A minibinder against a Strongyloidea MSP domain

The surface covered by the binder lay across several strands and neighbouring loops of an MSP domain-containing protein from Strongyloidea. It offered a tryptophan, histidines and leucines to pack against, mixed with charged side chains and accessible backbone groups.

The target sequence, possibly a single domain of the protein, was: MDGVVCFQNPRLPLLIKSGVTRHWMSNLSDRALNYKLTLENPDSCFSIDPGQISGEIPAHGHISIIITRKPGVGKEDKLTIEYTGELTGKTVVRMVPVA

The starting design, a helical minibinder of 94 residues, was: NFIDRAERLLERFERFMARNPSDESLVRRARRLLDRLERLLPRDEEEYFQIYQLVRNMRYRMRKYRNDPEKIRRAIDYFAEILNEMLEDARAEQ

Co-folded model of the target and the binder:
């Protein structure tokens, strides 16, 4: 079941300004799940706090994901949220650099 | 100051939620909170991009789930929790 672990809306991109920002990832289900985050581009201008690349997200809970964006114009990337447990699925979200 | 005004609005809304209002009252009050926040949000301020996005997403969810009281209550609870955390971040950056 896709889209169960997502940011604010699975159909909207993450708009990410330069520097270090927090982005809230939520588990919309009644089940605690394990998650793993993967960036599509190995040379991405974005990086995720290494301690948050994988972990557990409680039922109806959220995690403040720390994303660092390199200085400069930046290029879009895609973030895949894979989750497992009593539910299995994934969410793919565009990461869009802004100003 | 937007942050001061938004924090007061959220505190009042949280006190309202603590009284266990009916679904209809909760939705009406949440819609009014969204209206006020959107009016107060500074336009063209990158600092508040996430808060603006949260408000727009919450309006979408309230319309999508308007016939599902359980989902709309969860969406409202989520909105209040995340807005509080976003306001904490915005204040820390002042």
């Amino acid at each position: 079941m896709d889209g169960v672990v997502c940011f604010q809306n699975p159909r909207l991109p993450l708009l990410i300004k330069s520097g270090v920002t927090r982005h809230w990832m939520s588990n919309l289900s009644d089940r605690a799940l394990n998650y793993k985050l993967t960036l599509e581009n190995p040379d991405s201008c974005f990086s995720i706090d290494p301690g948050q690349i994988s972990g557990e997200i409680p039922a109806h809970g959220h995690i403040s994901i720390i994303i660092t964006r390199k200085p400069g114009v930046g290029k879009e990337d895609k973030l895949t949220i894979e989750y497992t447990g009593e539910l299995t699925g994934k969410t793919v979200v565009r990461m869009v650099p802004v100003a | 100051n937007f942050i001061d005004r938004a924090e007061r609005l959220l505190e009042r809304f949280e006190r309202f939620m603590a009284r266990n209002p009916s679904d209809e009252s909760l939705v009406r009050r949440a819609r009014r909170l969204l209206d006020r926040l959107e009016r107060l949000l500074p336009r063209d301020e990158e600092e508040y991009f996430q808060i603006y996005q949260l408000v727009r997403n919450m309006r979408y969810r309230m319309r999508k789930y308007r016939n599902d009281p359980e989902k709309i209550r969860r969406a409202i609870d989520y909105f209040a929790e995340i807005l509080n955390e976003m306001l904490e971040d915005a204040r820390a950056e002042q």

Every structure and effect described here came from a computed prediction of the interface, not from measurement.

At the outset, the binder's third helix carried Q50, Q53 and N57, which hydrogen-bonded to the target backbone at R22, P13 and Q8, respectively. On its fourth helix, I82, E85 and M86 gathered around target W24, while R74 and D89 formed salt bridges with target D30 and R22. Each step made changes to the best design so far, called the template.

Step 1 introduced L54V/E85D, and computed binding stayed about the same. The valine rested against target Q8, which the leucine had only grazed. Shortening the acid at position 85 moved its hydrogen bond and packing from target W24 to H62, and in the shifted pose binder D89 lay against W24. The rearrangement brought no clear advantage, so the template was kept.

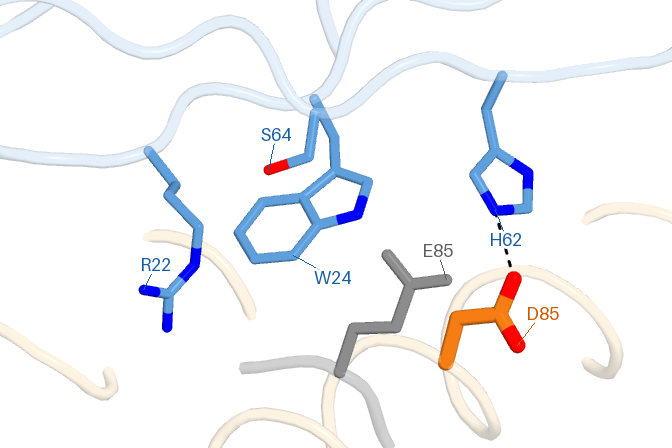
E85D beside target R22, W24, H62 and S64, with the old side chain gray, the new one orange and target residues blue. Here and below, any dashes link polar atoms that lie close in one sampled model; a bond that most other predictions lack is treated as absent in the text.

With E47Y/I82Q in step 2, the design underperformed the template in silico. Binder E47, in a loop, had made only marginal contact with target K17, whereas I82 had packed against target W24 and H62. A polar amide probably suited those rings less well than a hydrocarbon did, but the variant could not be placed reliably, and the tyrosine may have contributed.

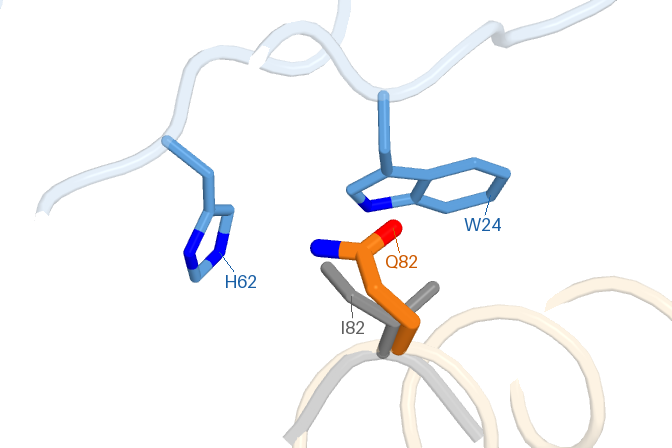
I82Q with target W24 and H62, the variant overlaid on the template's pose.

Step 3 tried F49Y/M86L, and the modelled interface deteriorated. Binder F49 had no consistent partner at this stage, while M86 lay against target W24. Branched leucine may have followed the indole surface less readily than flexible methionine. No dependable arrangement of the complex emerged to check that idea, and neither change was retained.

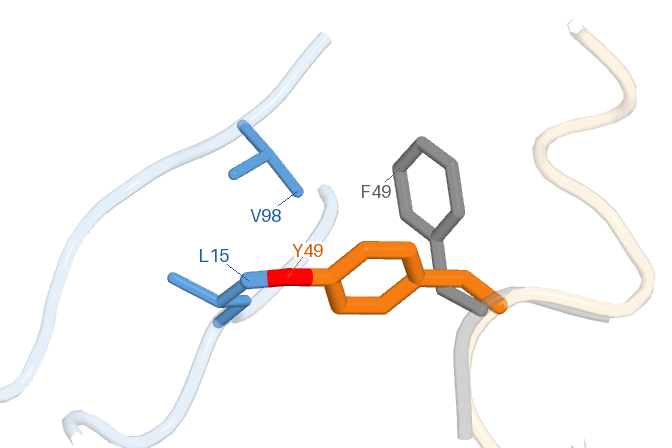
F49Y near target L15 and V98.

E85K/D89E, in step 4, sent computed binding down. In the template, E85 hydrogen-bonded to target W24 and D89 paired with target R22. Lysine cannot accept a hydrogen bond from the indole and would bring positive charge near the arginine, while glutamate lengthens the reach of the acid at position 89. Either effect could explain why the binder no longer settled into a defined position.

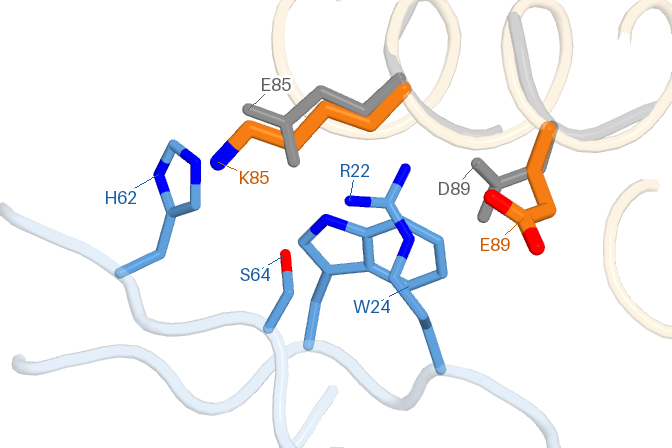
E85K/D89E superimposed on the template's pose, with target R22, W24, H62 and S64.

Step 5 combined R74V/D89N and underperformed in silico. Binder R74 had paired with target D30 and leaned on H60, and binder D89 had paired with target R22. The changes removed charges at both ends of the fourth helix's contact strip, plausibly loosening its register on the target. The variant's placement was uncertain, and the starting design remained the template.

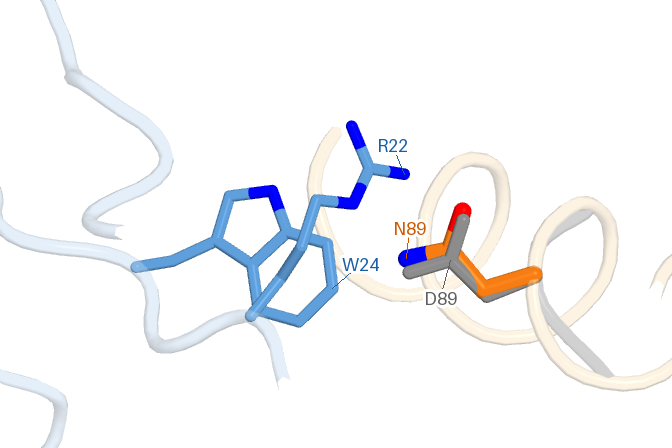
D89N near target R22 and W24, shown in the template's pose.

In step 6, L54F/K71M improved the modelled interface. Where leucine had scarcely reached target Q8, the larger F54 packed against it. Position 71 had no steady contact before or after. Elsewhere, binder Q50 gained a hydrogen bond to target H23, Q53 a backbone hydrogen bond to target N9, and E93 a salt bridge to target K17. The ring may have seated the third helix more snugly, although its effect was not separated from that of the methionine. Both changes entered the template.

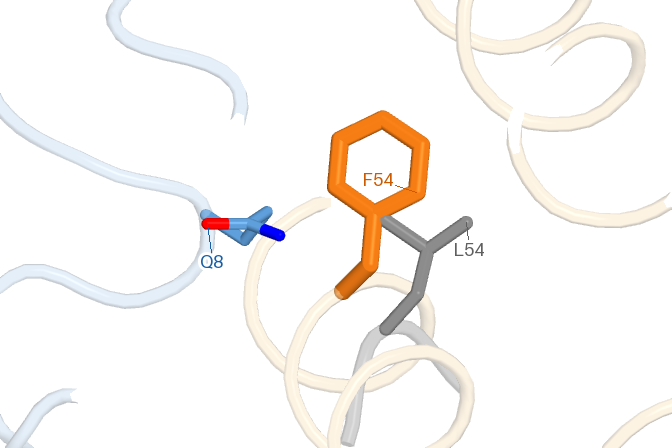
L54F beside target Q8.

Step 7 made Q50D/Q53T/I82L, and computed binding fell sharply, leaving no trustworthy pose. Binder Q50 had bonded to target H23, Q53 had engaged target N9 and L12, and I82 had touched target W24 and H62. Aspartate and threonine may have been too short to stand in for the glutamines, and leucine would present a different shape to the rings. The template stayed as it was.

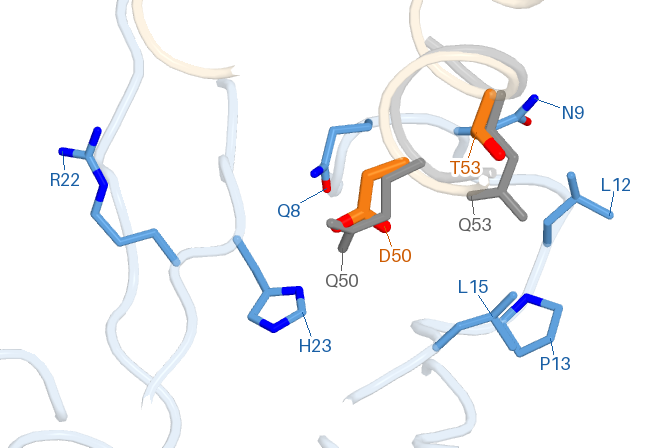
Q50D and Q53T overlaid on the template's pose, with target N9, L12, P13, R22 and H23 among the residues drawn.

The E47Y/D89E variant of step 8 underperformed by a wide margin in silico. Binder E47 had only brushed target K17, but D89 had held the salt bridge to target R22. Since glutamate preserves the charge, the length of the acid may have mattered. A bulky tyrosine in the loop was another possible cause, and the modelled complex was too uncertain to distinguish them.

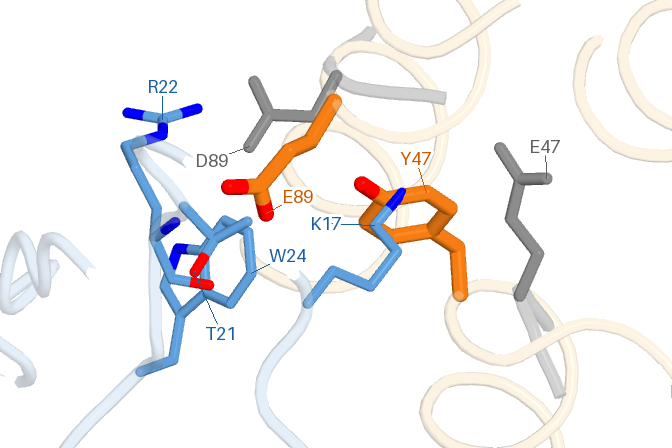
E47Y/D89E in the template's pose, with target K17, T21, R22 and W24.

After Q50F/K64M in step 9, the modelled interface deteriorated badly. Binder K64 had lacked a regular target partner, which made position 50 the likelier source. Phenylalanine could not reproduce the glutamine's hydrogen bond to target H23, and its ring may have crowded the site. The binder found no convincing orientation, and the pair was dropped.

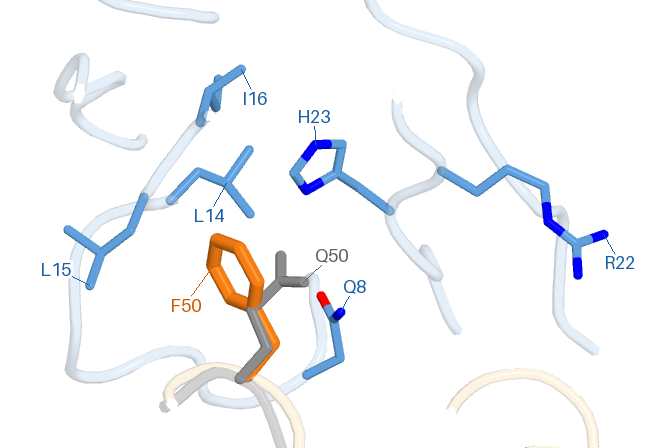
Q50F laid over the template's pose, among target Q8, L14, L15, I16, R22 and H23.

Step 10 brought E47S/M71N/E81A and a steep drop in computed binding. Binder E47 and E81 had been at the fringes of target K17 and H62, respectively, and M71 had made no lasting contact. These sparse contacts did not explain so large a loss, or why the variant lacked a reliable pose.

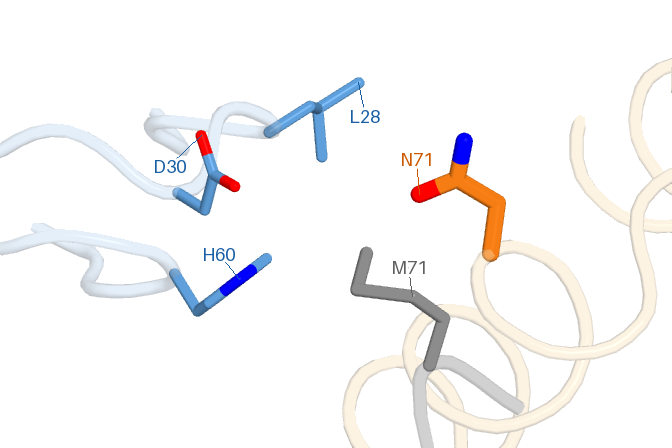
M71N near target L28, D30 and H60.

In step 11, Q53R/Y60F/R61S greatly underperformed the template in silico. Binder Q53 had met target N9 and L12, Y60 had hydrogen-bonded to target D2, and R61 had lain against target L28. The changes added bulk and charge at the first site, removed the hydroxyl at the second and cut back the side chain at the third. Any of these might have unsettled the third helix, and the new contacts could not be assigned with confidence.

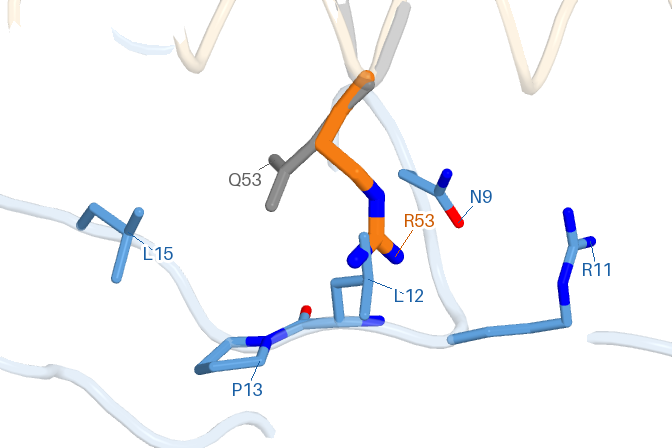
Q53R superimposed on the template's pose, with target N9, R11, L12, P13 and L15.

Step 12 tested E47Q/F49R/E93I, and computed binding went far down, with no well-defined complex. In this template F49 rested on target L15, so arginine put a charge where a nonpolar contact had been. Isoleucine could not keep the salt bridge from binder E93 to target K17, and E47Q neutralized another acid near that lysine. Both packing and charge complementarity probably suffered.

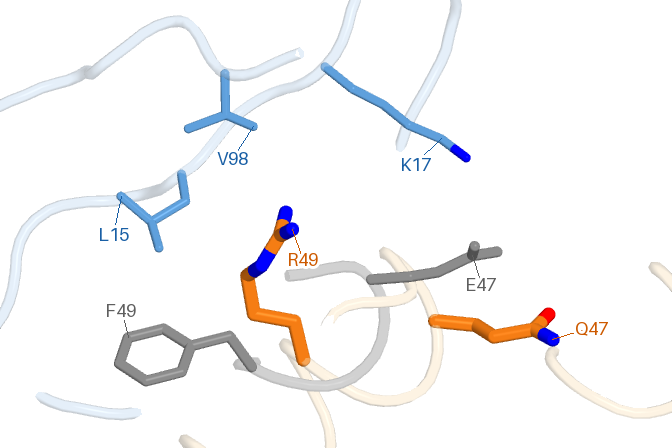
E47Q and F49R with target L15, K17 and V98.

With R61K/D89G in step 13, the modelled interface deteriorated severely. Lysine kept the charge of binder R61 but offered a different surface to target L28. Glycine removed the carboxylate that paired with target R22, and it also tends to destabilize helices. D89G seemed the more disruptive change, though the uncertain pose left that unresolved. The design from step 6 remained the template.

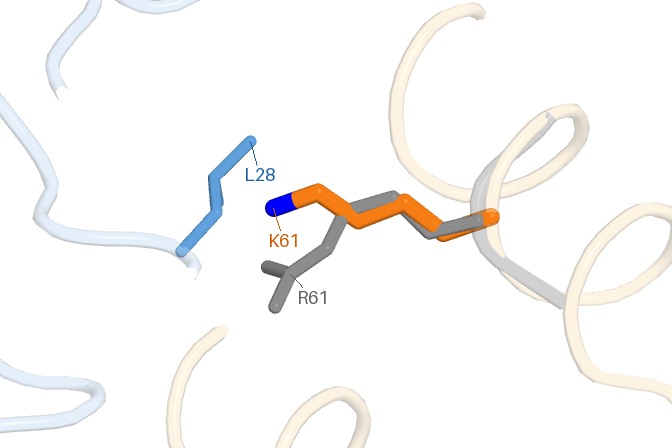
R61K beside target L28, overlaid on the template's pose.

Step 14 introduced N57G/Y78M, and computed binding rose sharply. Binder Y78 had hardly met target H62, whereas M78 spread across target S26, L28, H60, G61 and H62. Its flexible side chain apparently fitted a patch that the rigid ring had left unused. G57 gave up the asparagine's hydrogen bond to the backbone of target Q8 and only skimmed that loop. Meanwhile, binder Y60 gained packing against target P10, R61 a hydrogen bond to the backbone of target F7, and M71 contact with target L28. Removing the side chain at position 57 may have allowed a closer approach, but the gain belonged to the pair, and both were carried forward.

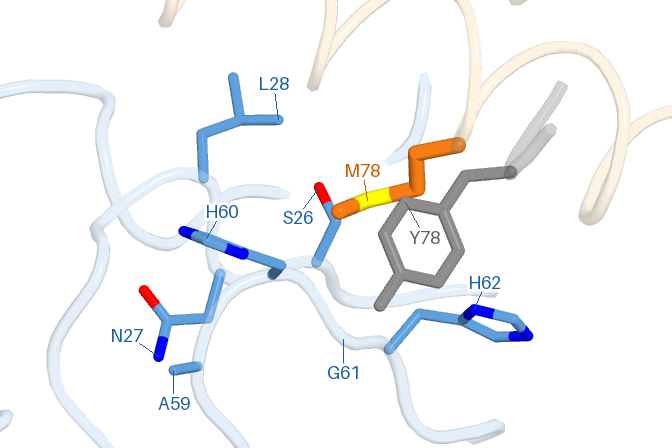
Y78M among target S26, N27, L28, A59, H60, G61 and H62.

Q53T/M78T, in step 15, underperformed heavily in silico. T53 kept the backbone hydrogen bond to target N9 and the contact with L12, but lost the glutamine's reach to P13 and L15. T78 exchanged the methionine's broad packing for a hydrogen bond to the backbone of target H60. Binder R74 also lost its bond to the backbone of target L28, and I82 replaced M86 against target Q8. The threonines were probably too short for these sites, and neither was kept.

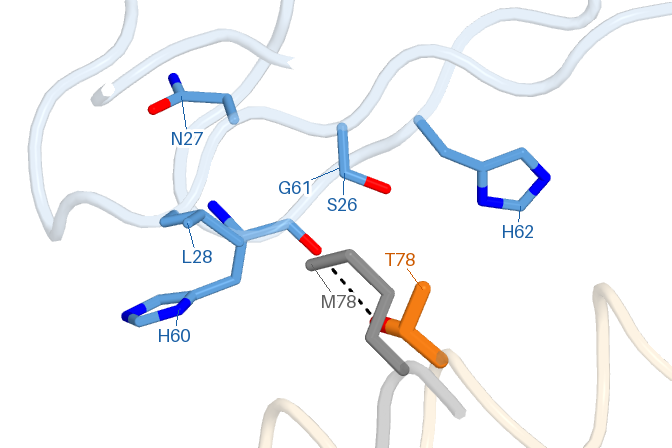
M78T with target S26, N27, L28, H60, G61 and H62.

Step 16 made D4R/R56Q/R74H, and the modelled interface improved. Binder position 4 stayed out of steady contact, and position 56 remained at the edge of target N9. H74 still packed against target H60 but lacked the arginine's salt bridge to D30 and its bond to the backbone of L28. Binder Y60 gained a hydrogen bond and packing with target D2, while R61 picked up contact with target L28 as M78 lost it. This mixed exchange pointed to no single cause, though it showed that the D30 salt bridge was dispensable here. All three changes joined the template.

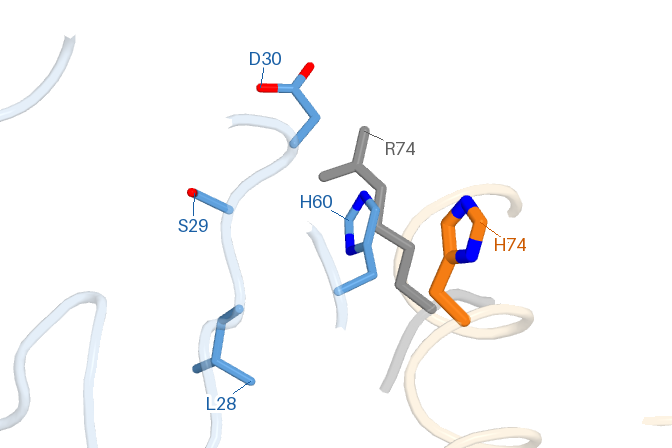
R74H beside target L28, S29, D30 and H60.

In step 17, R43A/Y65F outperformed the template in silico. Binder position 43, in a loop, had no regular target contact with either side chain. Y65 had only glanced off target L28, whereas F65 packed against it. Losing the hydroxyl plausibly made the ring a better neighbour for leucine, although an indirect contribution from the alanine could not be excluded. This variant became the template.

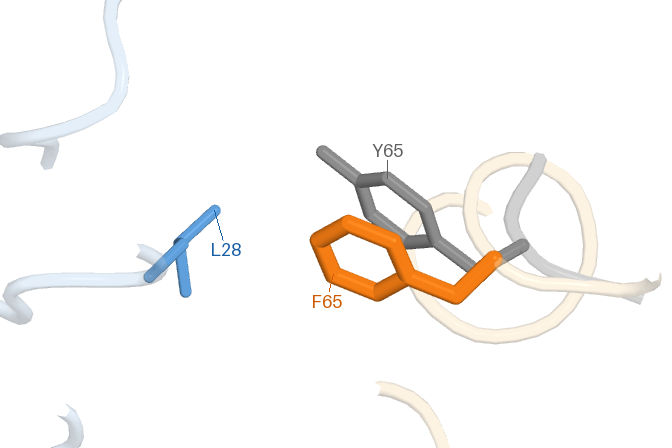
Y65F next to target L28.

Step 18 combined F49M/F54L/E85F, and computed binding dropped steeply. M49 kept contact with target L15 but not V98, and L54 still touched target Q8. F85 packed against target W24 and H62 but could not replace the glutamate's hydrogen bonds to them or its salt bridge to R22. Binder Q53 and Y60 also lost hydrogen bonds to target N9 and D2, while E81 gained contact with target H62. The missing polar network at position 85 was a likely contributor, and the changes were discarded.

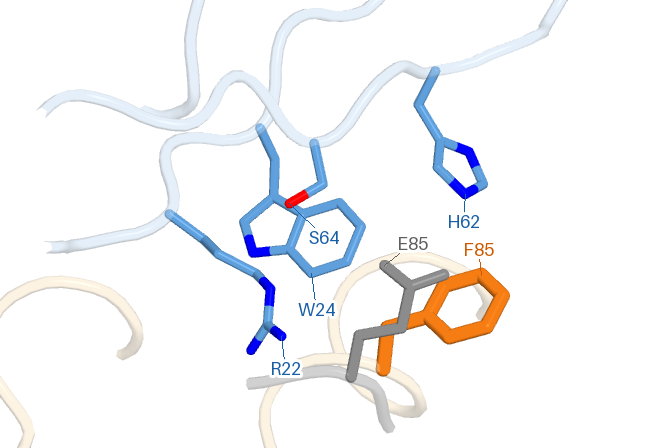
E85F with target R22, W24, H62 and S64.

The best design overall came from step 17. It carried D4R/R43A/L54F/R56Q/N57G/Y65F/K71M/R74H/Y78M, far outperformed the starting design in silico, and had a confidently predicted interface.

Its sequence was: NFIRRAERLLERFERFMARNPSDESLVRRARRLLDRLERLLPADEEEYFQIYQFVQGMRYRMRKFRNDPEMIRHAIDMFAEILNEMLEDARAEQ

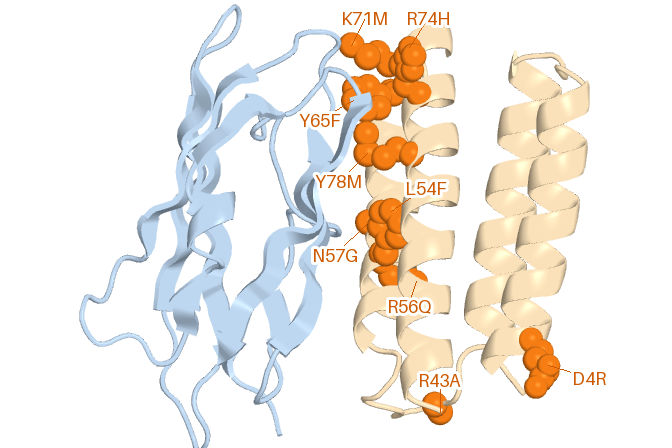
The whole final complex, with the target pale blue, the binder pale orange and side chains that differ from the start as orange spheres.

Because changes always came in groups, preferences at single positions remained inferences. On the binder's third helix, the predictions favored glutamines at 50 and 53, long and polar enough to reach target H23 and the backbone of R22 and P13. They favored phenylalanines at 49, 54 and 65, facing target L15, Q8 and L28, respectively, and kept Y60 and R61 for hydrogen bonds to the target's N-terminal region. On the fourth helix, they favored flexible methionine at 78, in company with glycine at 57, to cover the patch around target S26, L28 and H60. Binder M71 and H74 also bordered H60, while nonpolar I82 and M86 covered target W24.

The predictions also favored acids beside target R22: glutamate at binder position 85, where aspartate was tolerated early on, and aspartate at 89, which was never replaced without a loss. They argued against designs that removed those acids, shortened or enlarged the two glutamines, or put polar side chains at binder positions 49, 78 and 82.